Researcher: The target is HybG from Kluyvera ascorbata, a maturation factor that helps assemble hydrogenases.

Target sequence: MCIGVPGKIVAVGESIHEPAWVEINAIKRQINLSLVCENSPQELLGCWVLVHVGFAMSIIDEDEAGNIMEILKKISGEAIIP

Starting minibinder: SFFRALYRLIQKLTKPSFEDFKEALKKAIEAEDEKEAKRIIKEFLMNADEKDQEEAAELISEALAN

Where does the binder sit?

Modeller: Its third and fourth helices lie against the target's strand residues His52, Phe55 and Met57 and nearby loop residues, including Leu35 and Val53. The structures and the changes in binding are all computed predictions, with no laboratory measurement behind them.

Researcher: Each step is compared with the working design, the best so far. What does L45I do in the binder's third helix?

Modeller: Predicted binding is much weaker. Leu45 rests against the target's Val53 and Phe55, and its backbone hydrogen-bonds to His52. Isoleucine gives up all of that and meets Met57 instead. Its branch close to the backbone probably changes how the helix seats.

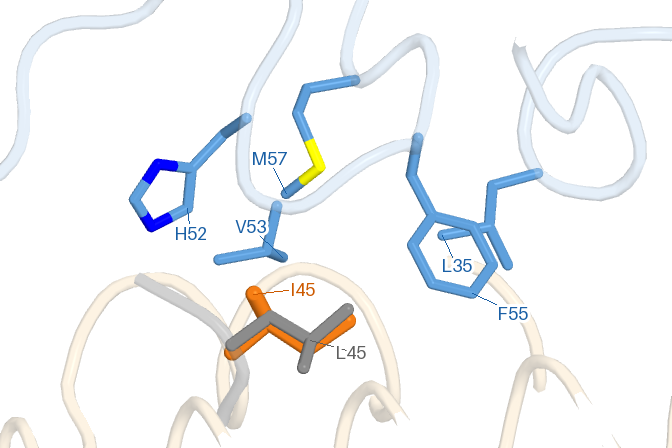
L45I near the target's Leu35, His52, Val53, Phe55 and Met57, with the old side chain gray, the new one orange and target residues blue. The close-ups each come from a single predicted structure, whose polar contacts are dashed; the text follows the consensus of the predictions, so the two can differ.

Researcher: And Q53N, I60Y and L64V together, in the fourth helix?

Modeller: The modelled interaction gets far weaker. Asn53 keeps the hydrogen bond to the target's His52. Tyr60 retains isoleucine's contact with Phe55, adding Leu35 and a hydrogen bond to Ser34. Leu64 only grazed His17 and Ser34, whereas Val64 bonds to His17 through its backbone. These contacts don't explain the loss, and no single substitution can be blamed.

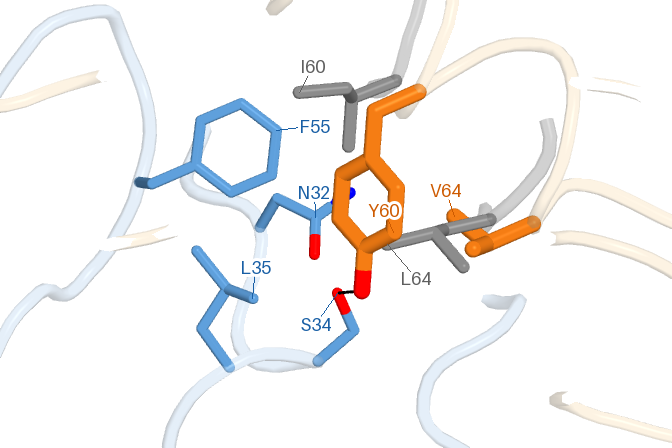
L64V and I60Y with the target's Asn32, Ser34, Leu35 and Phe55.

Researcher: What about Q53H alone?

Modeller: It is predicted to diminish binding sharply. The binder's Gln53 hydrogen-bonds to the target's His52, but histidine finds no lasting partner. Its rigid ring may be unable to reach as the flexible amide does. New contacts, from Leu45 to the target's Met57 and Ser61 to Phe55, don't compensate.

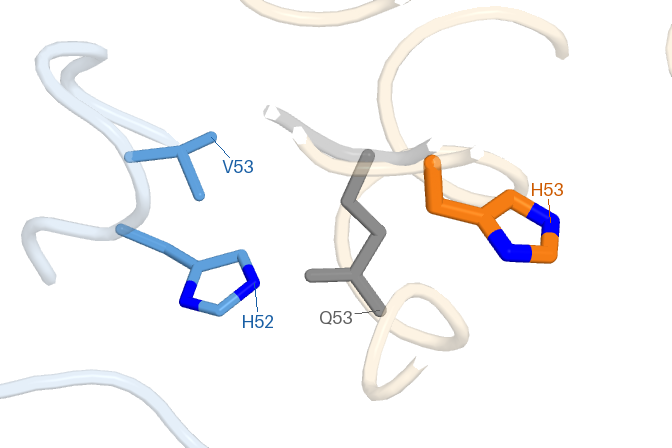
Q53H beside the target's His52 and Val53.

Researcher: How does L45F fare?

Modeller: Predicted binding is reduced, though less than with isoleucine. Phenylalanine preserves leucine's contacts with the target's His52, Val53 and Phe55 and also reaches Leu35 and Met57. Touching more residues need not mean fitting better, and the ring may be too bulky here.

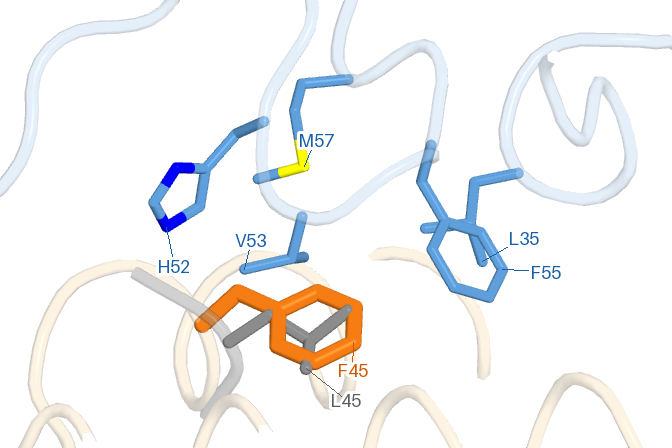
L45F among the target's Leu35, His52, Val53, Phe55 and Met57.

Researcher: Suppose we combine I41T and M46T in the third helix with A57I in the fourth.

Modeller: Predicted binding is far weaker. Thr41 still meets the target's Leu35, and Ile57 still meets Val53. Met46 lay against Cys2 and Met57, which the shorter threonine hardly reaches, and the binder's Lys38 loses its hydrogen bond to Ser34. Less hydrophobic contact and crowding at position 57 are both plausible causes.

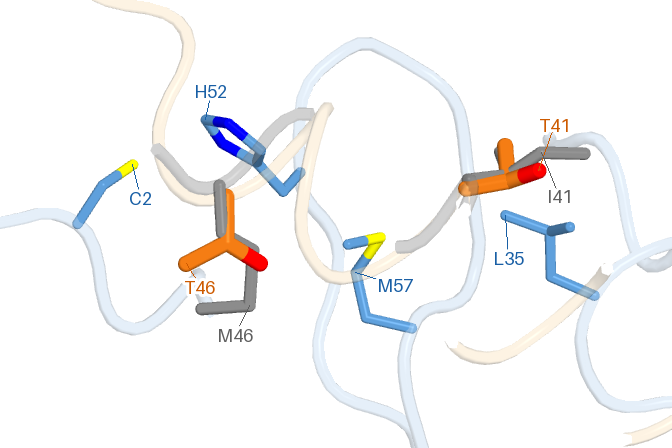
M46T and I41T with the target's Cys2, Leu35, His52 and Met57.

Researcher: What happens with N66Q, at the binder's C-terminus?

Modeller: Predicted binding is improved, and this becomes the working design. Neither asparagine nor the longer glutamine holds a steady contact with the target, so the contacts leave the gain unexplained.

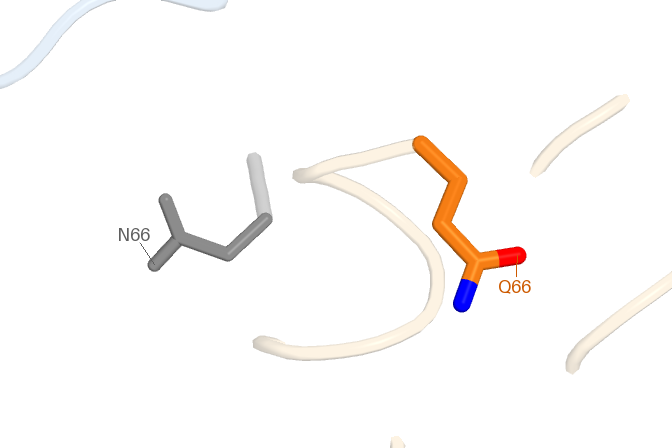
N66Q, with the old binder laid onto the new pose and no target residue close enough to draw.

Researcher: And A65S, next door at the end of the fourth helix?

Modeller: Predicted binding is essentially unchanged, so alanine stays. It has no stable target contact, and serine only brushes the target's His17, apparently too lightly to matter.

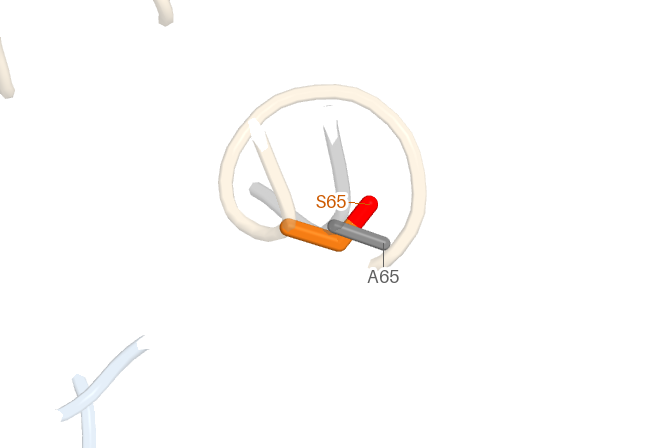
A65S, with no target residue close enough to draw.

Researcher: What about K42W and M46V in the third helix, with S61M in the fourth?

Modeller: The modelled interaction gets much weaker, and the binder can no longer be placed reliably, so the new contacts are unknown. Lys42 lay along the target's Leu35 and Met57 and hydrogen-bonded to both backbones, which tryptophan could hardly reproduce. But Met46 also touched the target's Met57, and Ser61 skimmed Asn32 and Phe55, so the cause may be shared.

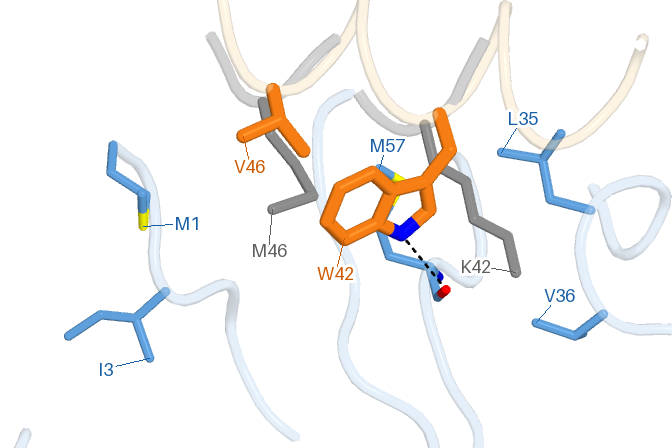
K42W and M46V with the target's Met1, Ile3, Leu35, Val36 and Met57.

Researcher: How about K38M, earlier in the third helix?

Modeller: That substitution is predicted to diminish binding greatly. Lys38 hydrogen-bonds to the backbone of the target's Ser34 and Cys37 while leaning on Leu35. Methionine makes only glancing contact with them. It has a similar shape but no amino group to donate hydrogen bonds, which suggests that lysine's tip anchors this loop.

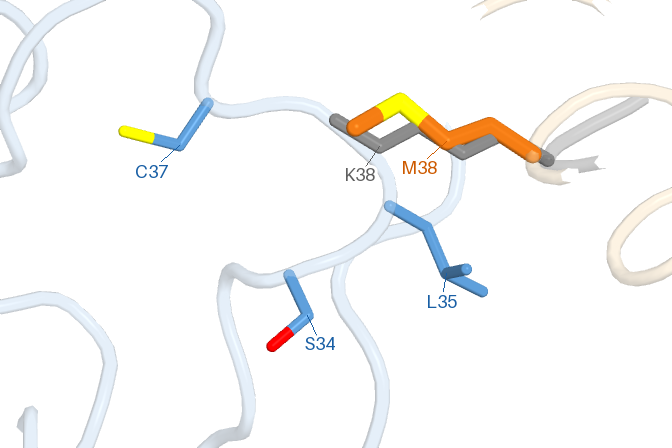
K38M beside the target's Ser34, Leu35 and Cys37.

Researcher: And A57L by itself?

Modeller: Predicted binding is greatly reduced. Alanine and leucine both touch the target's Val53 and Phe55, and the binder's Leu64 gains contacts with Leu35 and Phe55. I infer that the larger side chain shifts the helix out of a close fit, as isoleucine may have done earlier.

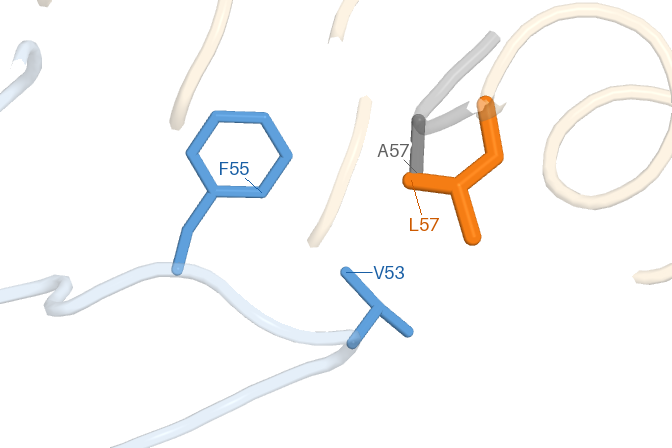
A57L against the target's Val53 and Phe55.

Researcher: What does L45I do now that the working design carries Gln66?

Modeller: Once more, predicted binding is much weaker. Isoleucine now touches the target's His52, Phe55 and Met57, but again loses leucine's Val53 contact and backbone hydrogen bond to His52. Shape seems to matter here as well as hydrophobicity.

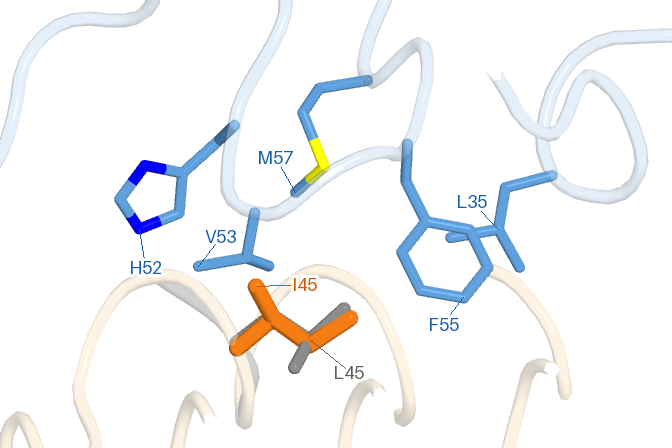
L45I with the target's Leu35, His52, Val53, Phe55 and Met57.

Researcher: Take E19R in the second helix, with S61D and A65S in the fourth.

Modeller: Predicted binding is stronger, and all three join the working design. Where Ser61 hardly touched the target, Asp61 hydrogen-bonds to Asn32 and settles against Phe55. Ser65 grazes His17 and Asn32, while position 19 stays out of contact. The binder's Leu64 also gains contact with Ser34, and the Gln66 backbone bonds to His17. A carboxylate suits the amide of Asn32 and A65S alone was neutral, so Asp61 is a plausible contributor, but this step doesn't isolate it.

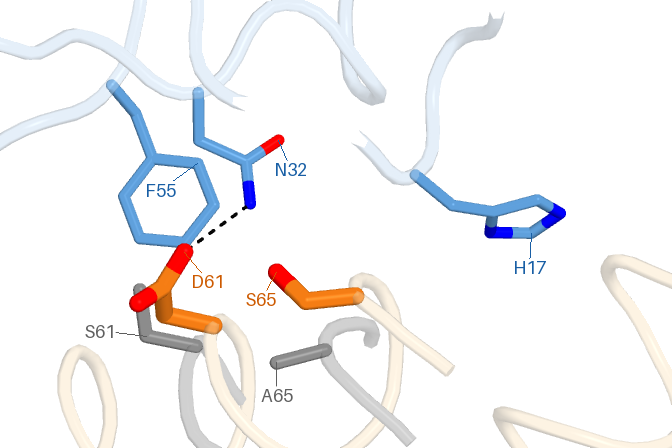
S61D and A65S with the target's His17, Asn32 and Phe55.

Researcher: What about K15P in a loop, K22R in the second helix and E58R in the fourth?

Modeller: The modelled interaction stays about the same, and none is kept. These positions make no sustained target contact before or after, which probably explains the tolerance.

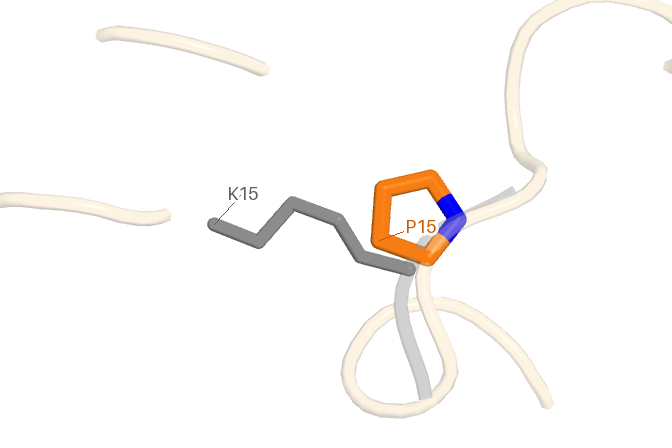
K15P, with no target residue close enough to draw.

Researcher: And D20G in the second helix, E32G in a loop and I60T in the fourth helix?

Modeller: Predicted binding is roughly unchanged, so the working design stands. The binder's positions 20 and 32 stay clear of the target. Threonine keeps isoleucine's contact with the target's Phe55, so a smaller branched side chain seems adequate, at least in this combination.

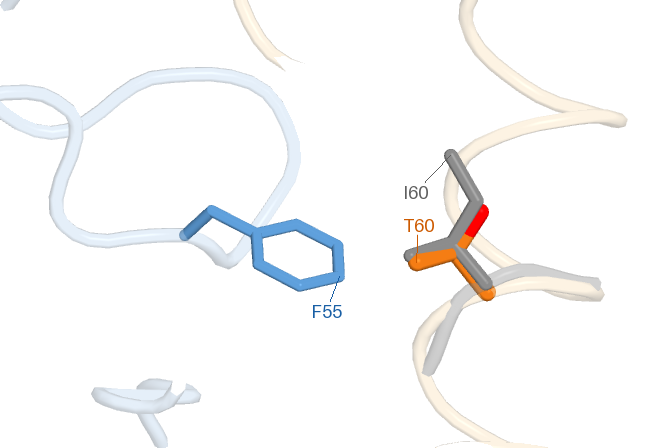
I60T beside the target's Phe55.

Researcher: What does A24S do in the second helix?

Modeller: It leaves predicted binding about level and isn't adopted. Neither residue engages the target. The Gln66 backbone bond to the target's His17 disappears, suggesting that this bond contributes little.

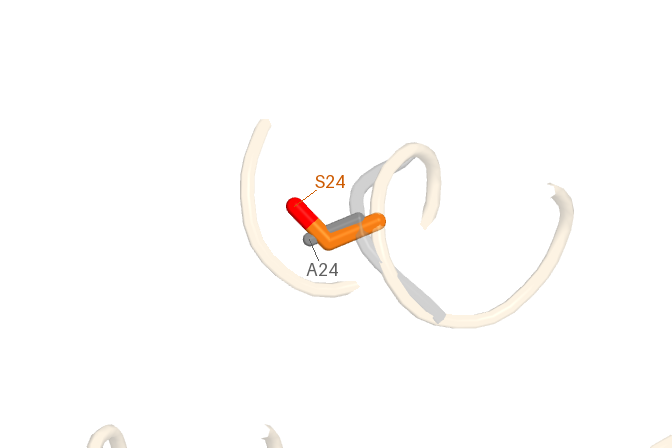
A24S, with no target residue close enough to draw.

Researcher: And I41L, M46L and D61T together?

Modeller: Predicted binding is far weaker. Leu41 keeps the contact with the target's Leu35. Leu46 retains methionine's contacts with His52 and Met57 but trades Ile3 for Cys2. Thr61 loses aspartate's hydrogen bond to Asn32 and scarcely reaches Phe55, and the Gln66 bond to His17 goes too. Losing the Asn32 bond may matter, but so may the altered packing.

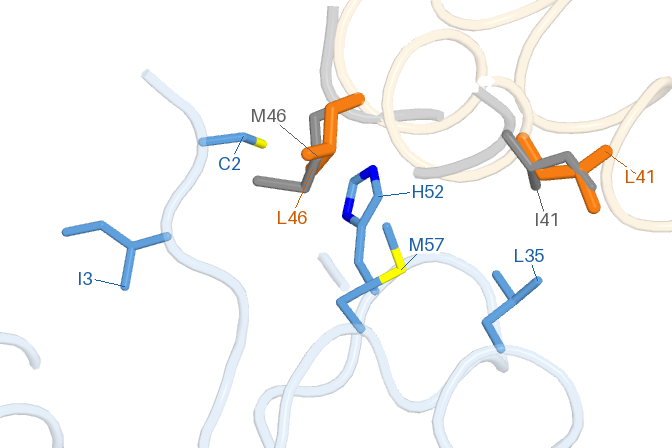
M46L and I41L with the target's Cys2, Ile3, Leu35, His52 and Met57.

Researcher: Which design is best overall?

Modeller: The one carrying E19R, S61D, A65S and N66Q. Its predicted binding is stronger than the starting design's, and its interface is modelled with confidence.

Final sequence: SFFRALYRLIQKLTKPSFRDFKEALKKAIEAEDEKEAKRIIKEFLMNADEKDQEEAAELIDEALSQ

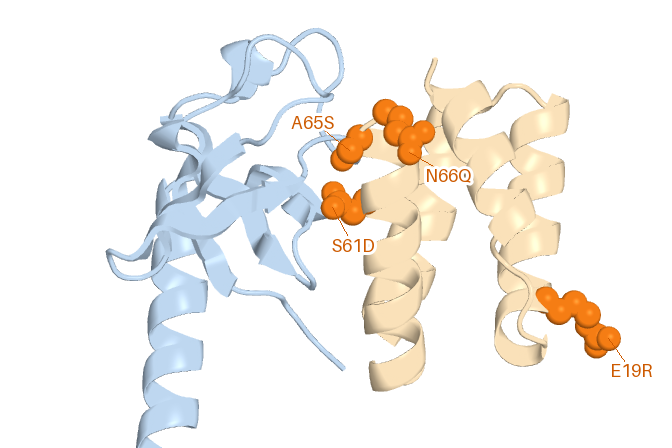
The final complex, with the target pale blue, the binder pale orange and side chains that differ from the start as orange spheres.

Researcher: So what does this target want from a binder?

Modeller: The predictions favor a closely fitted hydrophobic patch with hydrogen bonds around it. Single substitutions give the clearest evidence: Lys38 to bond to the backbone of the target's Ser34 and Cys37, Leu45 against Val53 and Phe55, Gln53 to reach His52, and a small Ala57 beside Val53 and Phe55.

With less certainty, since they changed only in groups, the predictions also favor hydrophobic Ile41 on the target's Leu35, Lys42 bonding to the Leu35 and Met57 backbones, a long, flexible Met46 against Ile3, His52 and Met57, and Asp61 accepting a hydrogen bond from Asn32. Position 60 appears to take isoleucine or threonine against Phe55.

They argue against removing the lysine's amino group at 38, putting isoleucine or phenylalanine at 45, using histidine at 53, or adding bulk at 57, even when the change brings extra contacts.